# Designing a minibinder for an acidic, aromatic site

How does a small protein hold on to a surface where negative charges sit beside aromatic rings? Carboxylates are costly to pull out of water, while rings offer nonpolar faces to cover, and a binder must cope with both. Our target, a DUF5071 domain-containing protein from Neisseria, poses this problem to a 64-residue minibinder. Every structure and binding outcome here is computed, not measured.

Target sequence: MFKDELNEFIRLISDPESELDEWYLSDFKDEHIWKMQSYEAFSCLREAVPYLFAYPRYGYELLEIISALKETSDTTELFYEPGIVPLLIDLYKEDSYLINMVKRIFNCRYGKLSLSG

Starting binder: MTVEEIEARFARVRERHPDRYPAGVTAFELIAAAYDRGDVDIFRKLSRAHGVSLDDVRAYRESQ

In silico complex, binder last:
């Protein structure tokens, strides 16, 4: 189950005794995401979004995983409740890199109405 | 963690993944190189994997 693998991934990156290398994230994608069928990736994508709020400290890793799931799903369908986008922006407001990731992944047409500012 | 402790951990990682790292490369060398070339993605990954921040790299460089 992908959820079990995602929980184990969070456990590994949160444990200071883990001896990771810089490929920890790409290895996870290679093992668990790039091989998925589109329908499977979409299901996992919907499951992964709540993790952003559960583990804000690992927002970079989780947004990378969500981005990979979205790409593999090849979806134009909405995979999140639209109201979460402002909450994610607030969650990561101190990190412009993560804010840009959120804007790219959560391509909400109404979210693009930041014409006022 | 001290520089020596960080590099000892990295040496064990390199032993487990010899195909991924040149012999003799250090964690601080990899992280500094990623930072210097502006590779934000690799820098974040290395910082997470080895517990080394930009401030740690700066301190290490000043001690050389």
């Amino acid at each position: 189950m992908f959820k079990d693998e995602l929980n184990e991934f969070i456990r590994l990156i949160s444990d200071p005794e883990s001896e990771l290398d810089e490929w920890y994230l790409s290895d996870f994608k290679d093992e668990h995401i790039w091989k998925m069928q589109s329908y499977e990736a979409f299901s996992c994508l919907r499951e992964a979004v709540p993790y952003l709020f559960a583990y804000p400290r690992y927002g970079y890793e989780l947004l990378e995983i969500i981005s990979a799931l979205k790409e593999t799903s090849d979806t134009t369908e909405l995979f999140y409740e639209p109201g979460i986008v402002p909450l994610l922006i607030d969650l990561y407001k101190e990190d412009s890199y993560l804010i840009n990731m959120v804007k790219r992944i959560f391509n909400c047409r109404y979210g693009k109405l930041s014409l006022s500012g | 963690m001290t520089v020596e402790e960080i590099e000892a951990r990295f040496a064990r990682v390199r032993e487990r993944h010899p195909d991924r790292y040149p012999a003799g490369v250090t964690a601080f060398e990899l992280i500094a190189a990623a930072y210097d070339r502006g590779d934000v993605d690799i820098f974040r990954k290395l910082s997470r994997a080895h517990g080394v921040s930009l401030d740690d790299v700066r301190a290490y460089r000043e001690s050389q």

In the starting model, the binder's helix 1 and the loop after it face an acidic target loop carrying Glu19, Asp21 and Glu22. Binder helix 3 lies across target Tyr24, Tyr60 and Tyr97. Each round makes one change to the baseline, meaning the best design so far.

## Around the target's acidic loop

Round 1. Is the R16H variant predicted to bind the target more strongly?

Result: No, it is predicted to bind more weakly.

Arg16, on binder helix 1, lies against target Glu19, pairs with its charge and hydrogen-bonds to its backbone. Histidine is shorter and mostly neutral, so it probably cannot do the same work. The variant has no reliable modelled placement, which leaves its contacts unknown.

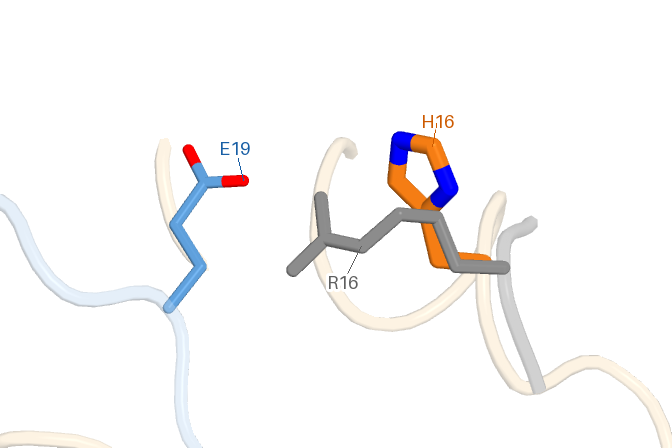
R16H overlaid on the baseline pose beside target Glu19, with the old side chain gray, the new one orange and the target's residues blue. Throughout, dashed lines are the polar contacts of just the one model drawn; the text counts only contacts that most of the models share.

Round 2. Does R9T make this a weaker binder?

Result: Yes, weaker in the prediction.

Binder Arg9, earlier on the same helix, hydrogen-bonds to the backbone of target Ser18. Threonine can donate a hydrogen bond too, but only close to its own main chain. Lost reach is a plausible cause, although the variant's position on the target is uncertain.

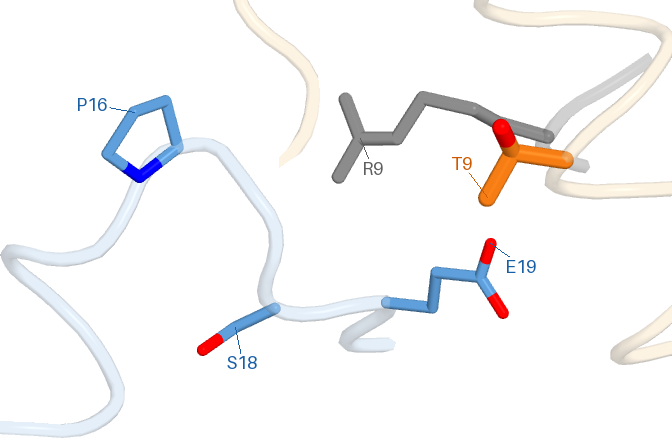
R9T overlaid on the baseline pose, with target Pro16, Ser18 and Glu19.

Round 3. Would Y21H bind more weakly than the baseline, or more strongly?

Result: More weakly, the prediction suggests.

From the binder's loop, Tyr21 rests against target Asp21, Glu22 and Trp23 and hydrogen-bonds to Glu22. Histidine's smaller ring may cover this stretch less well, but there is no trustworthy model of the complex to check. The starting design remains our baseline.

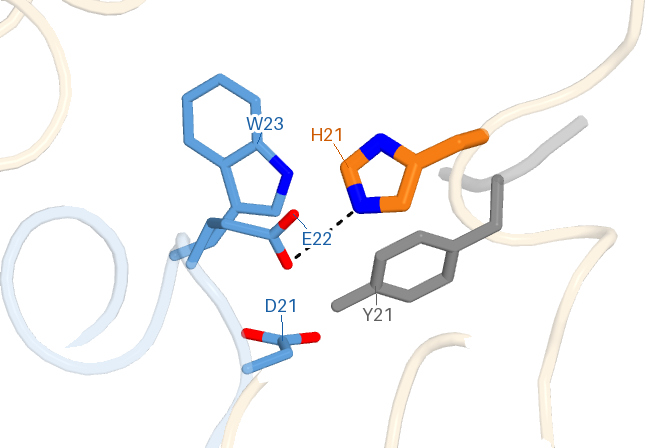
Y21H beside target Asp21, Glu22 and Trp23.

Round 4. Is I42R predicted to be an improvement on the baseline?

Result: Yes, a large predicted improvement.

Ile42, on binder helix 3, makes no consistent contact with the target, whereas arginine reaches target Glu22 and forms a salt bridge. Its neighbors adjust: binder Tyr21 and Lys45 give up their contacts with Glu22, and binder Asp41 settles against target Tyr97. The likely benefit is that an idle position now offers positive charge to an acidic loop. I42R is carried forward.

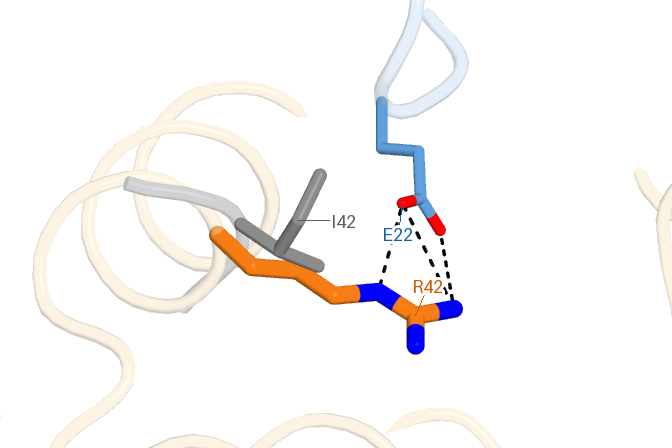
I42R beside target Glu22.

## Along the binder's helix 3

Round 5. Would A49L be a gain or a loss for binding?

Result: A large predicted loss.

Binder Ala49 sits against target Leu20 and Asp21. Leucine keeps these contacts and extends to Glu22 and Tyr24, but packing disappears elsewhere: binder Val13 leaves target Leu20, binder Asp41 leaves target Tyr97, and binder Arg48 leaves target Tyr24. The extra bulk seems to act as a wedge. A residue can touch more of the target while the interface as a whole suffers.

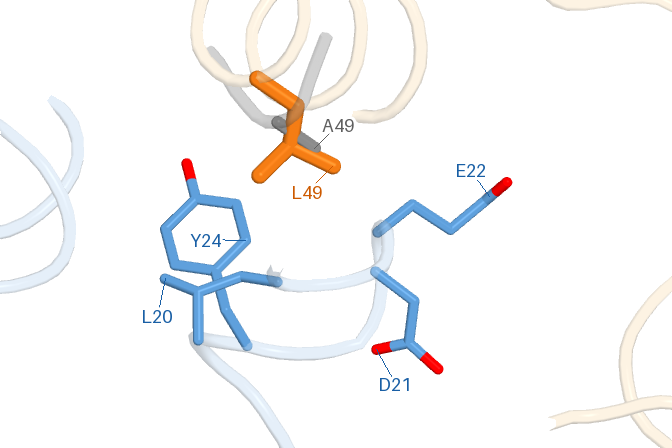
A49L among target Leu20, Asp21, Glu22 and Tyr24.

Round 6. Is binding preserved with H50F?

Result: Preserved and improved, according to the prediction.

Histidine and phenylalanine alike only graze target Leu20 and Asp21, so direct contacts do not explain the gain. Binder Tyr21 does recover its hydrogen bond to target Glu22, perhaps because the nonpolar ring alters how the binder packs nearby. H50F joins I42R in the baseline.

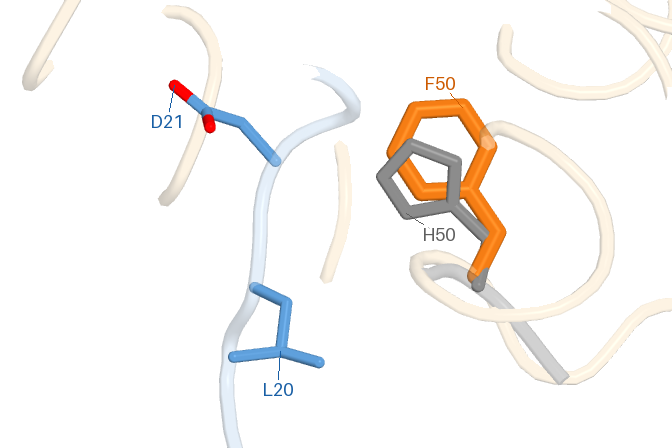
H50F near target Leu20 and Asp21.

Round 7. Is R48D predicted to strengthen binding?

Result: No, predicted binding is much weaker.

Binder Arg48 lies against target Tyr24 and Tyr58, hydrogen-bonds to the backbone of target Arg57 and forms a salt bridge with target Glu61. Arginine suits such mixed surroundings because it combines a long packing surface with a charged tip. No dependable pose emerges for the variant, but aspartate presumably falls short of these partners and brings a charge that Glu61 repels.

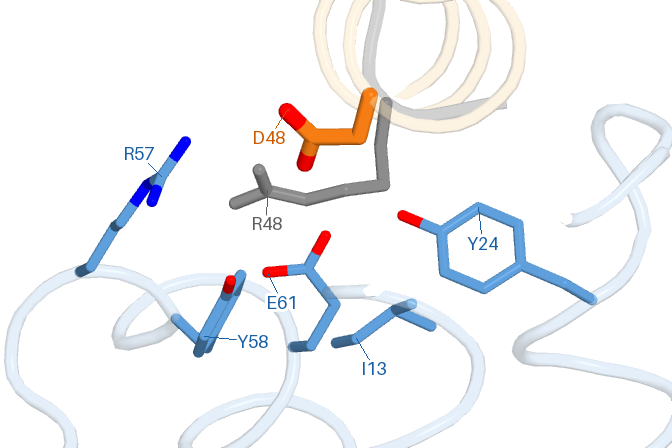
R48D overlaid on the baseline pose, with target Ile13, Tyr24, Arg57, Tyr58 and Glu61.

Round 8. Does K45D weaken the binder's hold on the target?

Result: Yes, the computed hold is far weaker.

In the current baseline, binder Lys45 touches target Glu22, Tyr24 and Tyr60. Aspartate still meets Glu22 and Tyr60, even hydrogen-bonding to the latter, but loses Tyr24. Among other shifts, binder Asp41 loses its own hydrogen bond to Tyr60. The new bond probably cannot pay for poorer cover of the rings and a negative charge beside Glu22.

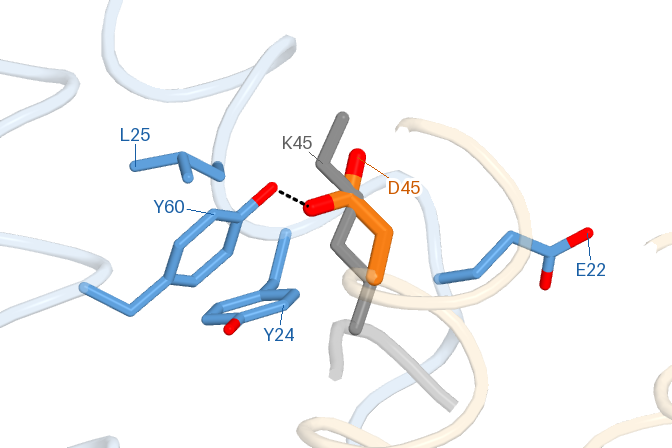
K45D among target Glu22, Tyr24, Leu25 and Tyr60.

Round 9. Would A49Q bind more weakly than the baseline, or more strongly?

Result: Far more weakly, by prediction.

Glutamine replaces the binder's methyl group next to target Leu20 and Asp21 with a long polar side chain, and the variant cannot be placed with any certainty. Since leucine also does poorly here, size looks like the shared problem.

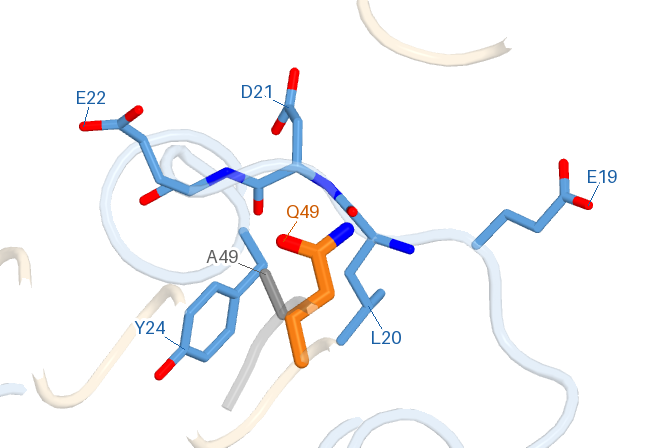
A49Q overlaid on the baseline pose, with target Glu19, Leu20, Asp21, Glu22 and Tyr24.

Round 10. Should we expect K45L to improve on the baseline?

Result: Yes, it is a predicted improvement.

Leucine keeps lysine's contacts with target Tyr24 and Tyr60 and trades Glu22 for Leu25. Binder Tyr21 and Arg42 now pack against target Glu22, while binder His17 loses touch with target Asp21. Despite the acids nearby, position 45 appears to face a hydrophobic patch, which leucine can cover without burying a charge. K45L is carried forward with I42R and H50F.

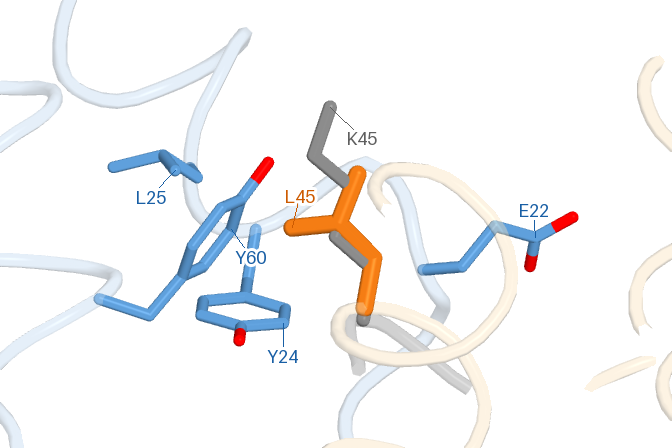
K45L among target Glu22, Tyr24, Leu25 and Tyr60.

Round 11. Would L45W be a gain or a loss?

Result: A large loss in predicted binding.

Binder Leu45 fits among target Tyr24, Leu25 and Tyr60. Tryptophan is also hydrophobic, but its broad, rigid rings may exceed the space available. That remains an inference, because the modelling finds no convincing arrangement for this variant. Leucine stays.

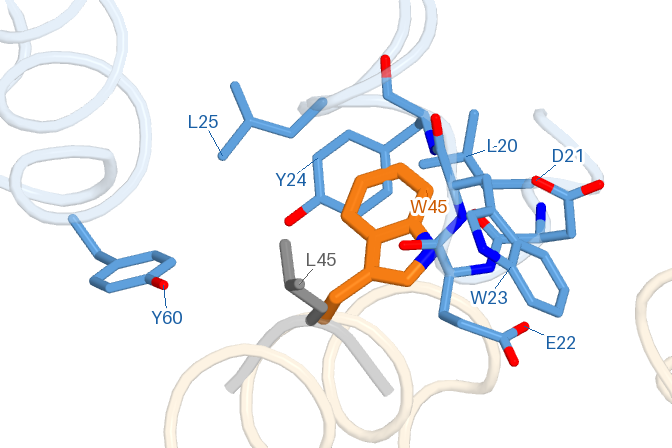
L45W overlaid on the baseline pose, with target Leu20 through Leu25 and Tyr60.

## Across the site, from target Glu19 to Tyr97

Round 12. Is binding preserved with R9V?

Result: No, it is predicted to fall sharply.

In this baseline, binder Arg9 hydrogen-bonds to the backbone of target Pro16 and Ser18 and leans on Glu19. Valine retains the packing against Glu19, but its side chain cannot form hydrogen bonds. Together with the threonine result, this suggests that the position needs a donor with a long reach.

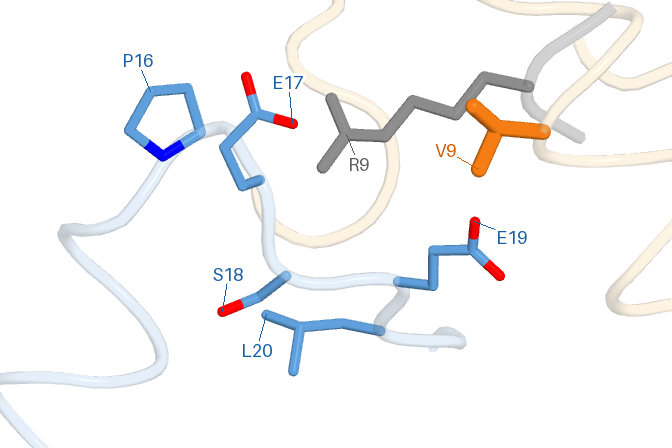
R9V beside target Pro16, Glu17, Ser18, Glu19 and Leu20.

Round 13. Is the R44M variant predicted to bind more strongly?

Result: No, it is modelled as a much weaker binder.

Arg44, on binder helix 3, rests against target Tyr60 and Tyr97 and forms a salt bridge with target Asp95. Methionine keeps the ring contacts and loses the charge pair. Binder Asp41 also parts from target Tyr60, and new contacts elsewhere evidently do not compensate. Arginine's charge probably matters both directly and by keeping this part of the helix seated.

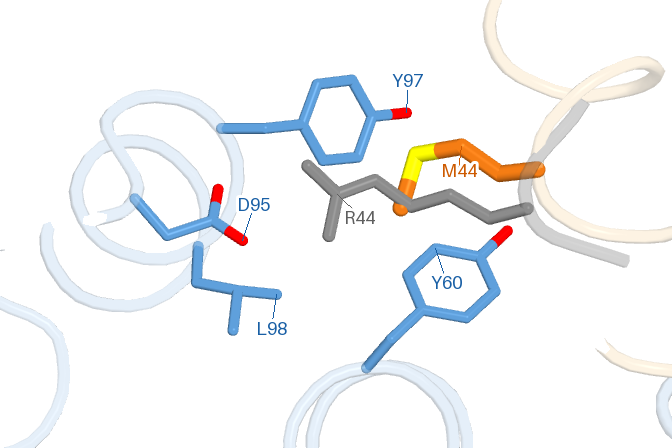
R44M among target Tyr60, Asp95, Tyr97 and Leu98.

Round 14. Does R12G make this a weaker binder?

Result: Yes, far weaker in the prediction.

Arg12, on binder helix 1, forms a salt bridge with target Glu19, while glycine makes no lasting contact. Binder Arg9 and Val13 also lose their packing on Glu19, although binder Phe50 gains contact with target Asp21. Glycine tends to destabilize helices, so the missing charge and a looser backbone may both contribute.

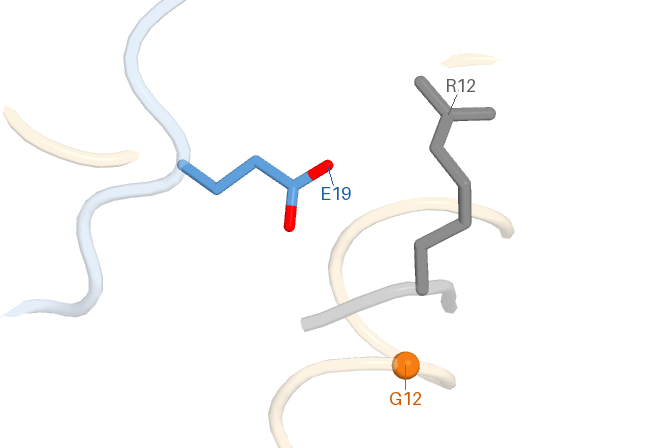
R12G beside target Glu19.

Round 15. Would R9A bind more weakly than the baseline, or more strongly?

Result: It is expected to bind much more weakly.

Alanine gives up arginine's hydrogen bonds to the backbone of target Pro16 and Ser18 and hardly reaches Glu19. Unlike threonine and valine, alanine is very comfortable in a helix. Poor helix formation is therefore an unlikely common cause, and the loss of arginine's long, charged side chain fits all three variants.

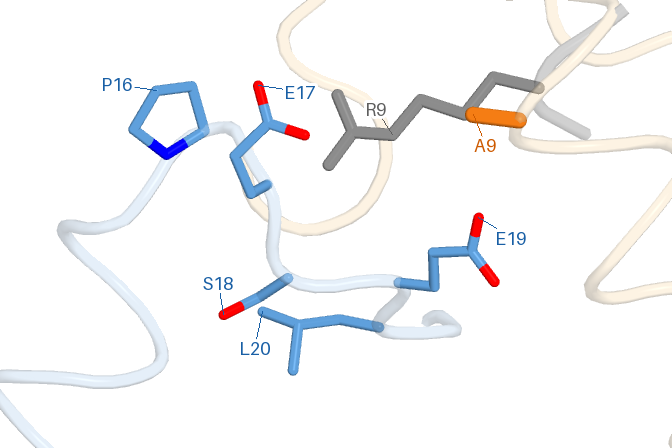
R9A beside target Pro16, Glu17, Ser18, Glu19 and Leu20.

Round 16. Is A49S predicted to be an improvement on the baseline?

Result: No, the prediction is a step backward.

Serine touches target Leu20, Asp21 and Tyr24, just as binder Ala49 now does, so the contacts offer no explanation. Perhaps its hydroxyl loses water without finding a partner. The setback is milder than those with leucine and glutamine, consistent with a tight space that suits a small nonpolar group.

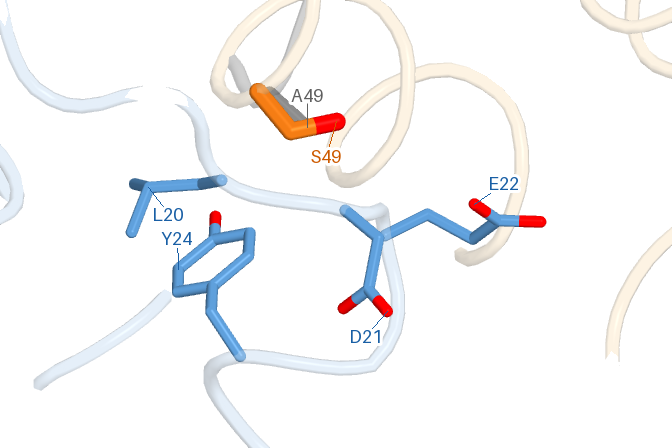
A49S among target Leu20, Asp21, Glu22 and Tyr24.

Round 17. Would V40Y be a gain or a loss for binding?

Result: A large computed loss.

Val40, on binder helix 3, sits against target Tyr97. The new tyrosine does not stack on that ring or find any stable partner on the target. Farther away, binder Arg20 loses its salt bridge to target Asp27, which suggests that the larger side chain disturbs how the binder sits. Valine stays.

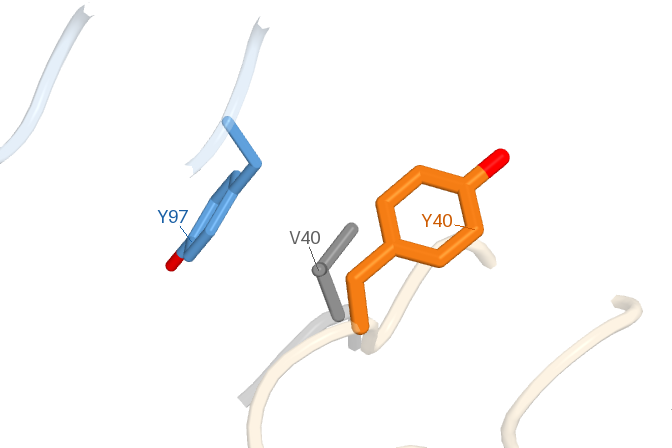
V40Y beside target Tyr97.

## The whole interface

The best design is I42R+H50F+K45L. It is predicted to bind far better than the starting design, and its interface is modelled with confidence.

Final binder: MTVEEIEARFARVRERHPDRYPAGVTAFELIAAAYDRGDVDRFRLLSRAFGVSLDDVRAYRESQ

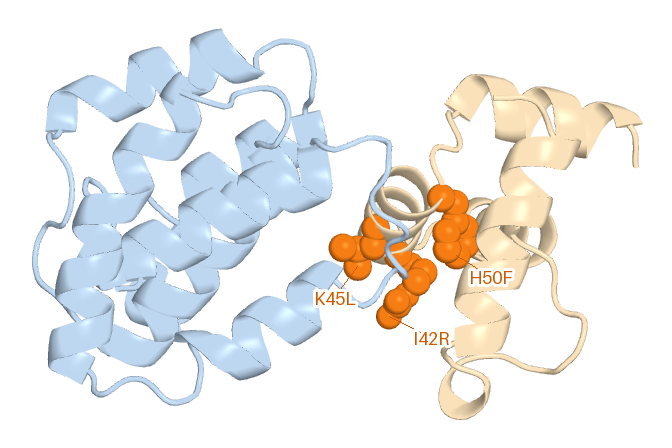
The final complex, with the target pale blue, the binder pale orange and the side chains of I42R+H50F+K45L as orange spheres.

So what does this target want from a binder? The predictions favor long, positive side chains around its acids: binder Arg12 and Arg16 at target Glu19, Arg44 at target Asp95, and Arg48 at target Glu61. Binder Arg9 supplies hydrogen bonds to the target loop's backbone. Binder Arg42 is favored beside target Glu22, although the final model shows packing there in place of the earlier salt bridge.

Against the target's nonpolar groups, the predictions favor a close fit: leucine at binder position 45 for target Tyr24, Leu25 and Tyr60, valine at 40 for target Tyr97, and alanine at 49. They also prefer tyrosine at binder position 21 and phenylalanine at 50 over histidine, the latter for no clear reason.

They argue against shortening or neutralizing the arginines tested, placing acids at binder positions 45 or 48, adding bulk at 40, 45 or 49, and making 49 polar. Even on this acidic target, leucine is predicted to outdo lysine at position 45, so the favored charge and size depend on the particular patch that each side chain faces.